# Side-chain requirements of a minibinder against a Streptomyces immunity protein

The target was an immunity protein 35 domain-containing protein from Streptomyces, with the sequence: MISEEQARLIAEEFLQESKRPTEPELAINWNRARVKEGILIAPYNSAEFLSTGENQLLDCWPILVDLASGQARFGELEERPFWKGA

The starting design was a 93-residue minibinder, with the sequence: SALLQRYVNQLDRLAAFAAFLMKKFNALSPSKENRDFRREILRQILQAARQMDSDIKKVAPFGDQKILRKFQGLIREVMRFLSSHGVGLGSNL

The site on the target centred on a loop running from N55 to W61, in which the hydrophobic L57, L58 and W61 surrounded the acidic D59. Other loops contributed E23, P24 and K84, and helices supplied E48, L77, E78 and R80. The binder faced this surface with its first two helices.

Nothing was measured in the laboratory: all structures were predicted, and each effect was judged from the prediction model's score for the interface. Each mutant was made from, and compared with, the best design up to that point, called the parent.

## The L77–E78 patch and the surface around L58

I41V, in the binder's second helix, left the predicted affinity essentially unchanged, and the parent was retained. Isoleucine and valine both only grazed target L77, so the missing methyl group presumably contributed little.

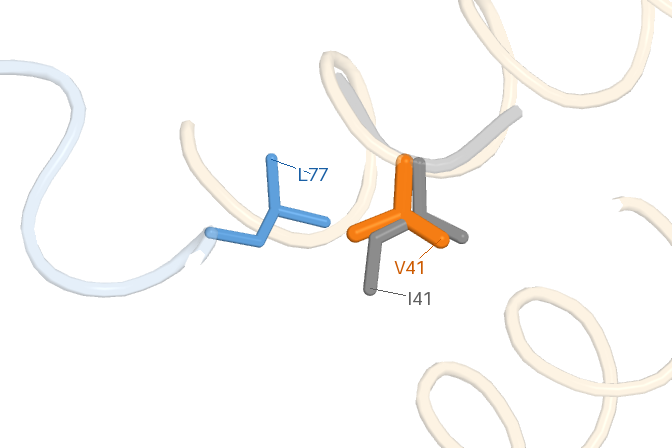
I41V beside target L77, with the old side chain in gray, the new one in orange and target residues in blue, as in all the close-ups. Each close-up shows one of several predicted models, with close polar atoms joined by dashes; some don't hold up in repeat predictions, and the text doesn't count them.

K24E, in the first helix, ranked far worse and was discarded. The lysine had formed a salt bridge with target E78, whereas the mutant could not be placed on the target with confidence. Reversing the charge probably turned an attraction into a repulsion.

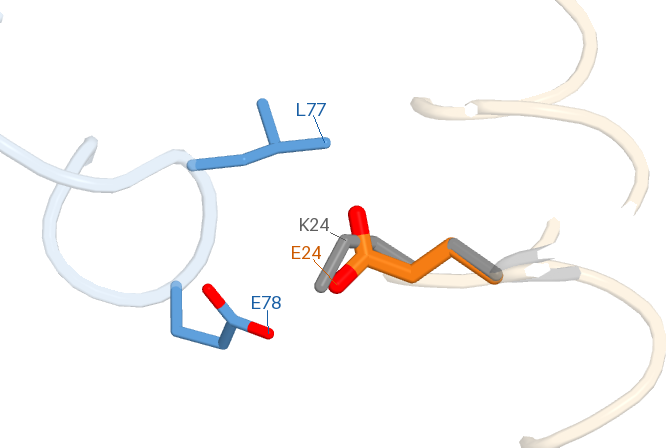
K24E laid onto the parent's pose, with target L77 and E78.

With Q47F, in the second helix, the binder was much less likely to bind, by the model. The glutamine had rested against target L58, and no reliable complex was predicted after its replacement. Although phenylalanine generally suits a leucine neighbour, its rigid ring may have been too bulky here. Q47 was kept.

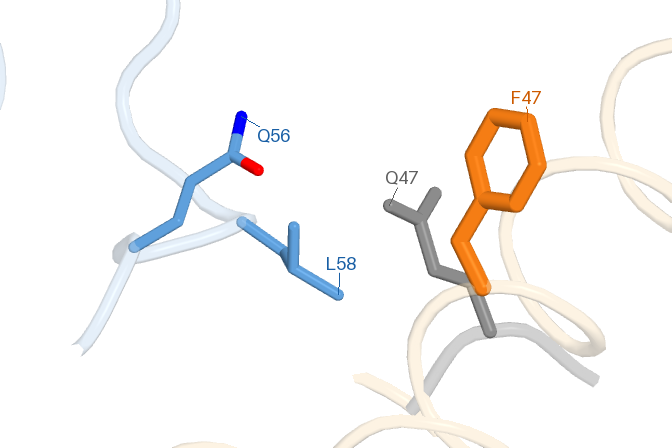
Q47F with target Q56 and L58.

## The first helix along E48 and the central loop

R6K, early in the first helix, was superior by the score and became the parent. Arginine and lysine each formed a salt bridge with target E48, so the positive charge remained paired. The contacts did not explain why lysine was preferred.

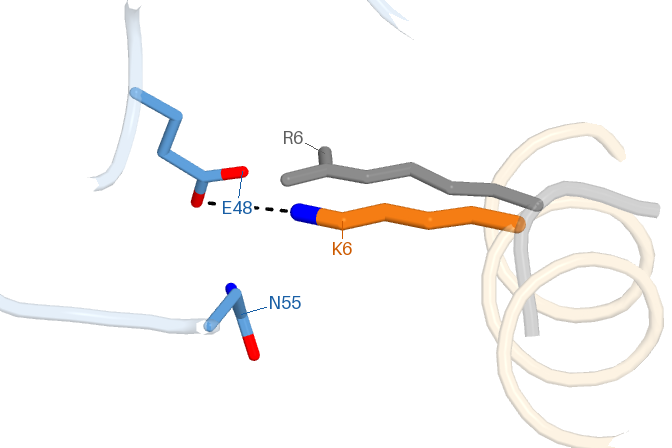
R6K with target E48 and N55.

Predicted affinity fell sharply with F17H, further along the same helix, and the mutation was dropped. The phenylalanine had lain against target L58, D59 and W61; the histidine mutant had no dependable binding mode. A smaller, more polar ring was probably a poor cover for this largely hydrophobic stretch of loop.

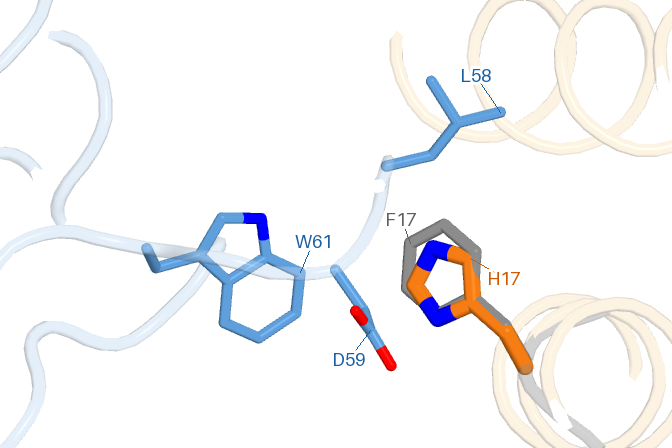
F17H superposed on the parent's pose, with target L58, D59 and W61.

## The target's helical flank

F37D+R43L, both in the second helix, ranked far below the parent, and neither mutation was kept. Binder F37 had covered target L77 and E78, while binder R43 had sat near the like-charged target R80. The mutant's placement was uncertain. Losing the aromatic ring and bringing an acid close to E78 may have outweighed any relief of repulsion, although the two effects were not separated.

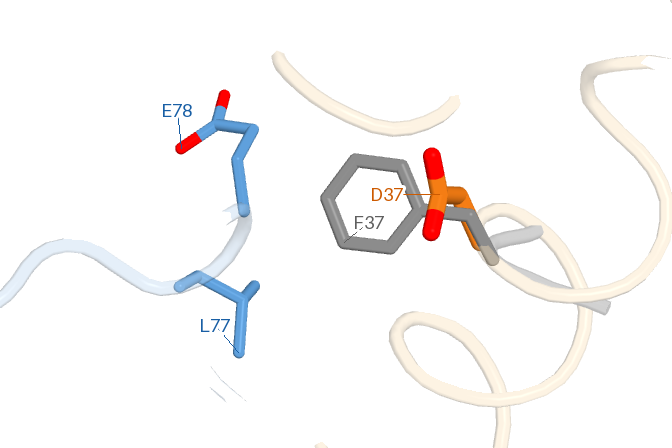
F37D laid onto the parent's pose, with target L77 and E78.

K24L+Q51M, which altered both interface helices, was greatly inferior by the score and was set aside. Leucine could not maintain the salt bridge to target E78, and methionine replaced a glutamine that had only brushed target Q56 and L58. No convincing complex emerged. Loss of the bridge would agree with the K24E result, but a contribution from Q51M could not be excluded.

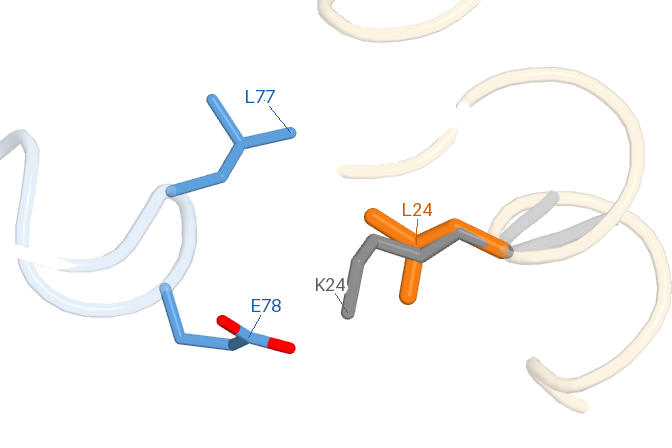
K24L overlaid on the parent's pose, with target L77 and E78.

## The central loop and its flanking salt bridges

The first-helix mutant R13Q+L14F had a much lower predicted affinity and was not carried forward. Binder R13, although near the positive target R20, had bridged to target E23 and D59 and leaned on L57, while binder L14 had met target L58. The model found no secure arrangement for the mutant. Lost charge pairing, crowding by the new ring, or both could have been responsible.

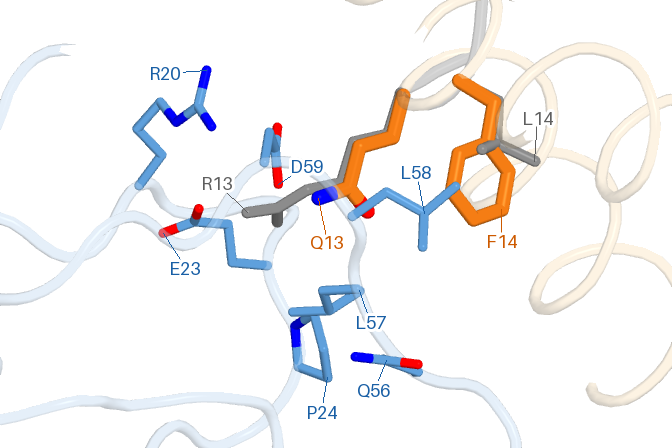
R13Q+L14F laid onto the parent's pose, with target R20, E23, P24 and Q56 to D59.

E40D, in the second helix, made binding far less likely, by the model, and the parent stood. The glutamate had both lain against target R80 and formed a salt bridge with it; with aspartate, the docking became unreliable. Since the charge was conserved, the reach given by one extra methylene group appeared to matter.

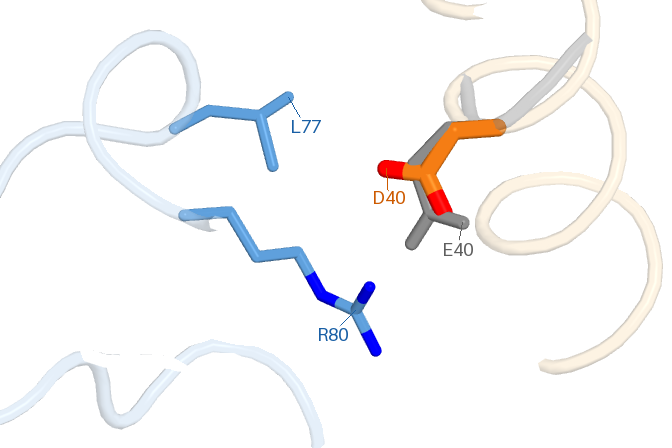
E40D superposed on the parent's pose, with target L77 and R80.

F20V, in the first helix, ranked much worse and was rejected. The phenylalanine had packed against target W61, and the mutant lacked a well-defined position on the target. A short, branched valine probably could not reach the indole ring, and it is also less favourable in a helix.

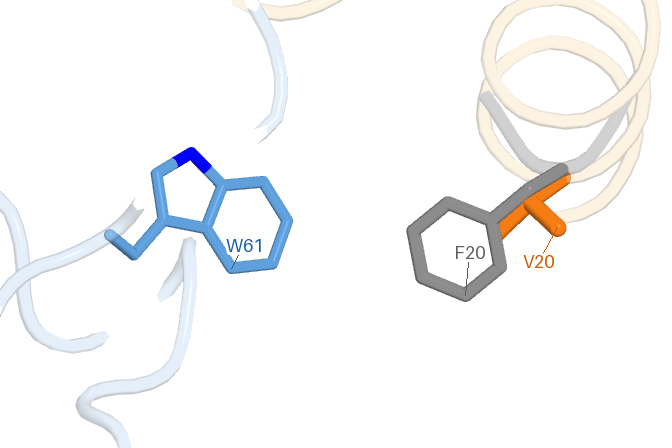
F20V overlaid on the parent's pose, with target W61.

K24G was far inferior by the score, so the lysine again stayed. Glycine removed the side chain that had paired with target E78, and the predicted complex was no longer trustworthy. It may also have loosened the first helix, but loss of the positive charge was common to the glutamate, leucine and glycine mutants and offered the simplest explanation.

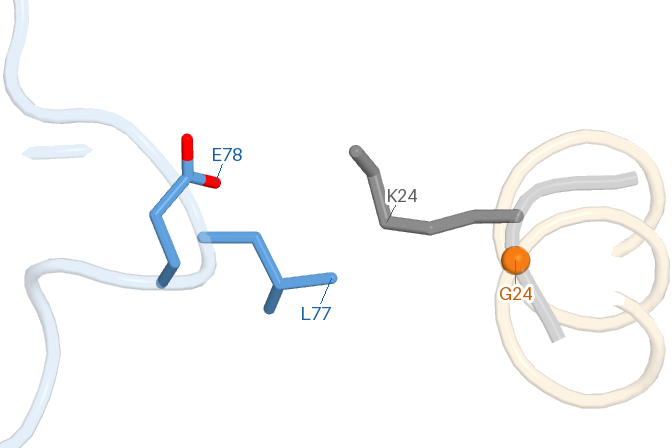
K24G with target L77 and E78.

## The loop from N55 to W61

Q10S, in the first helix, lowered the predicted affinity greatly and was abandoned. The glutamine had made only glancing contact with target N55, yet the serine mutant could not be docked confidently. So slight a contact did not account for so large an effect.

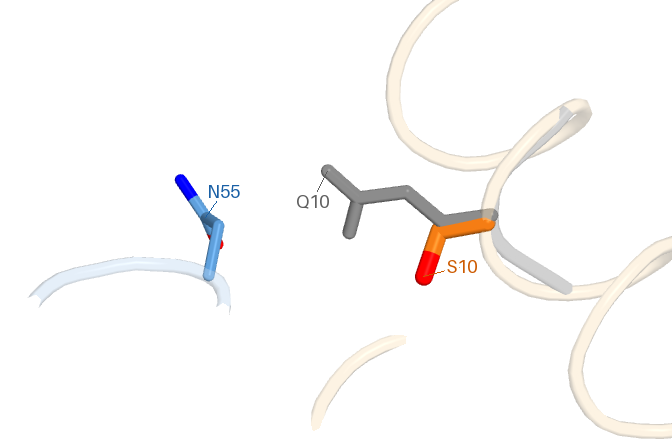
Q10S laid onto the parent's pose, with target N55.

D55K, in the second helix, was more likely to bind, by the model, and joined R6K in the parent. The binder's aspartate had had no consistent partner on the target, whereas the lysine formed a hydrogen bond with target N55. Its longer side chain presumably brought a donor within reach, and a positive charge may also have suited a site rich in acids.

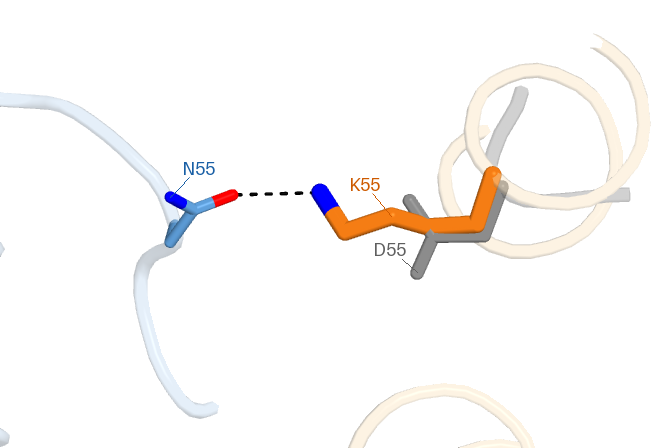
Binder mutation D55K with target N55.

L14K+F17E, both in the first helix, ranked far worse than this new parent and was discarded. Both original residues had contacted target L58, and F17 had also covered target D59 and W61. The mutant gave no credible pose, probably because charged groups are costly to bury against leucine and tryptophan. The result agreed with F17H but did not isolate the role of binder position 14.

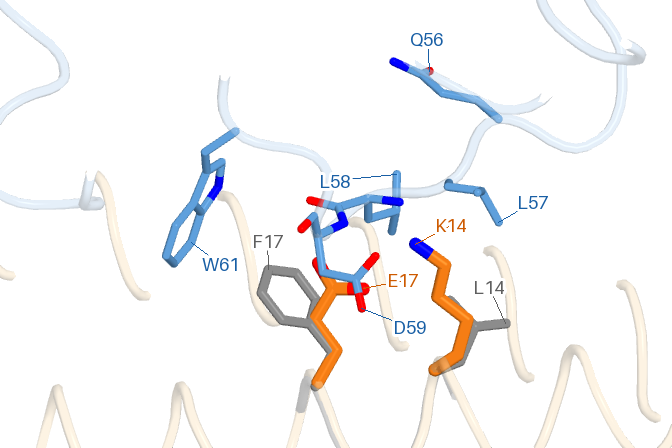
L14K+F17E superposed on the parent's pose, with target Q56, L57, L58, D59 and W61.

## The surface around R80 and the binder's periphery

Predicted affinity was higher for the second-helix mutant R35E+Q44L, and both mutations passed into the parent. Binder position 35 had no stable target contact before or after. Binder Q44 had only skimmed target W61, L77 and R80, whereas L44 packed against R80, and binder I41 now settled onto target L77. Leucine plausibly suited the aliphatic part of the arginine side chain, but neither mutation was tested alone, so an indirect contribution from R35E remained possible.

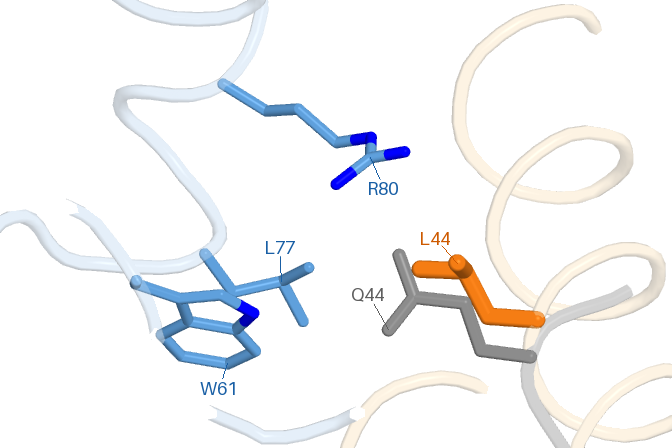
Q44L with target W61, L77 and R80.

D36E+Q72E, in the second and third helices respectively, ranked about level with the parent and was not adopted. Neither position engaged the target consistently with its old or new side chain, which probably explained the neutral result.

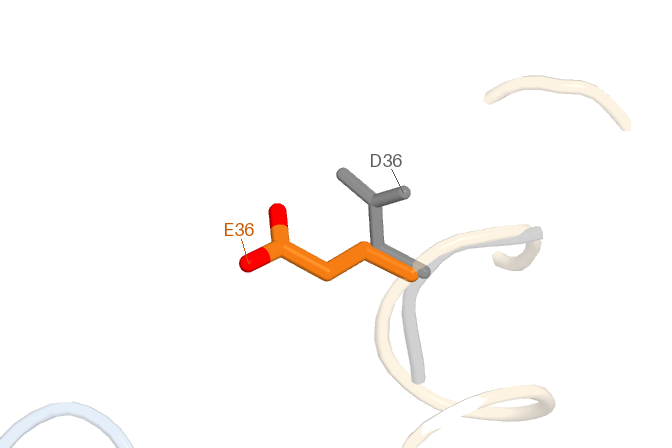
D36E, with no target residue close enough to be drawn.

## The assembled interface

The best design carried R6K+R35E+Q44L+D55K. It ranked far better than the starting design, and its interface was predicted with confidence. Relative to the start, it also showed binder Q51 resting against target L58 and binder E40 forming an additional salt bridge with target K84.

Its sequence was: SALLQKYVNQLDRLAAFAAFLMKKFNALSPSKENEDFRREILRLILQAARQMDSKIKKVAPFGDQKILRKFQGLIREVMRFLSSHGVGLGSNL

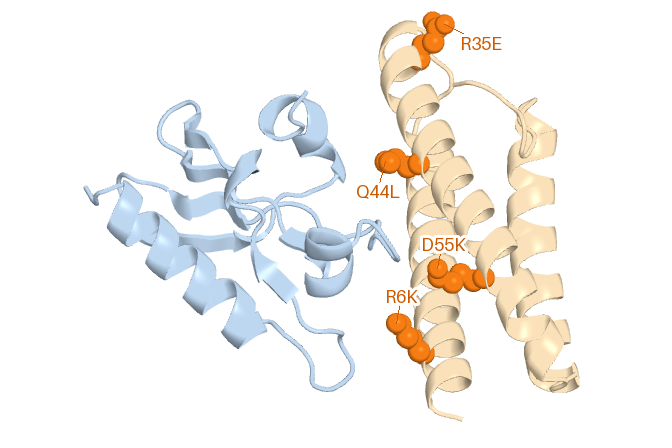
The final complex, with the target in pale blue, the binder in pale orange and the side chains that differ from the start as orange spheres.

The predictions favoured a binder that covered the target's central loop with large nonpolar side chains: F17 across L58 and W61, F20 on W61 and, on evidence from paired mutations only, L14 on L58. On the second helix, binder F37, I41 and L44 covered the patch formed by target L77, E78 and R80, with valine tolerated at position 41 in the starting design. Complementary charges surrounded these contacts, pairing binder K6 with target E48, R13 with E23 and D59, K24 with E78, and E40 with R80 and K84. Lysine was preferred to arginine at binder position 6, and to aspartate at position 55, where it reached target N55.

The predictions argued against smaller or polar replacements for the aromatic residues, new charges in the hydrophobic centre, and loss of the positive charge at binder position 24. They also disfavoured a shorter acid at position 40, a bulky ring in place of Q47 and, for reasons the contacts did not reveal, serine in place of Q10.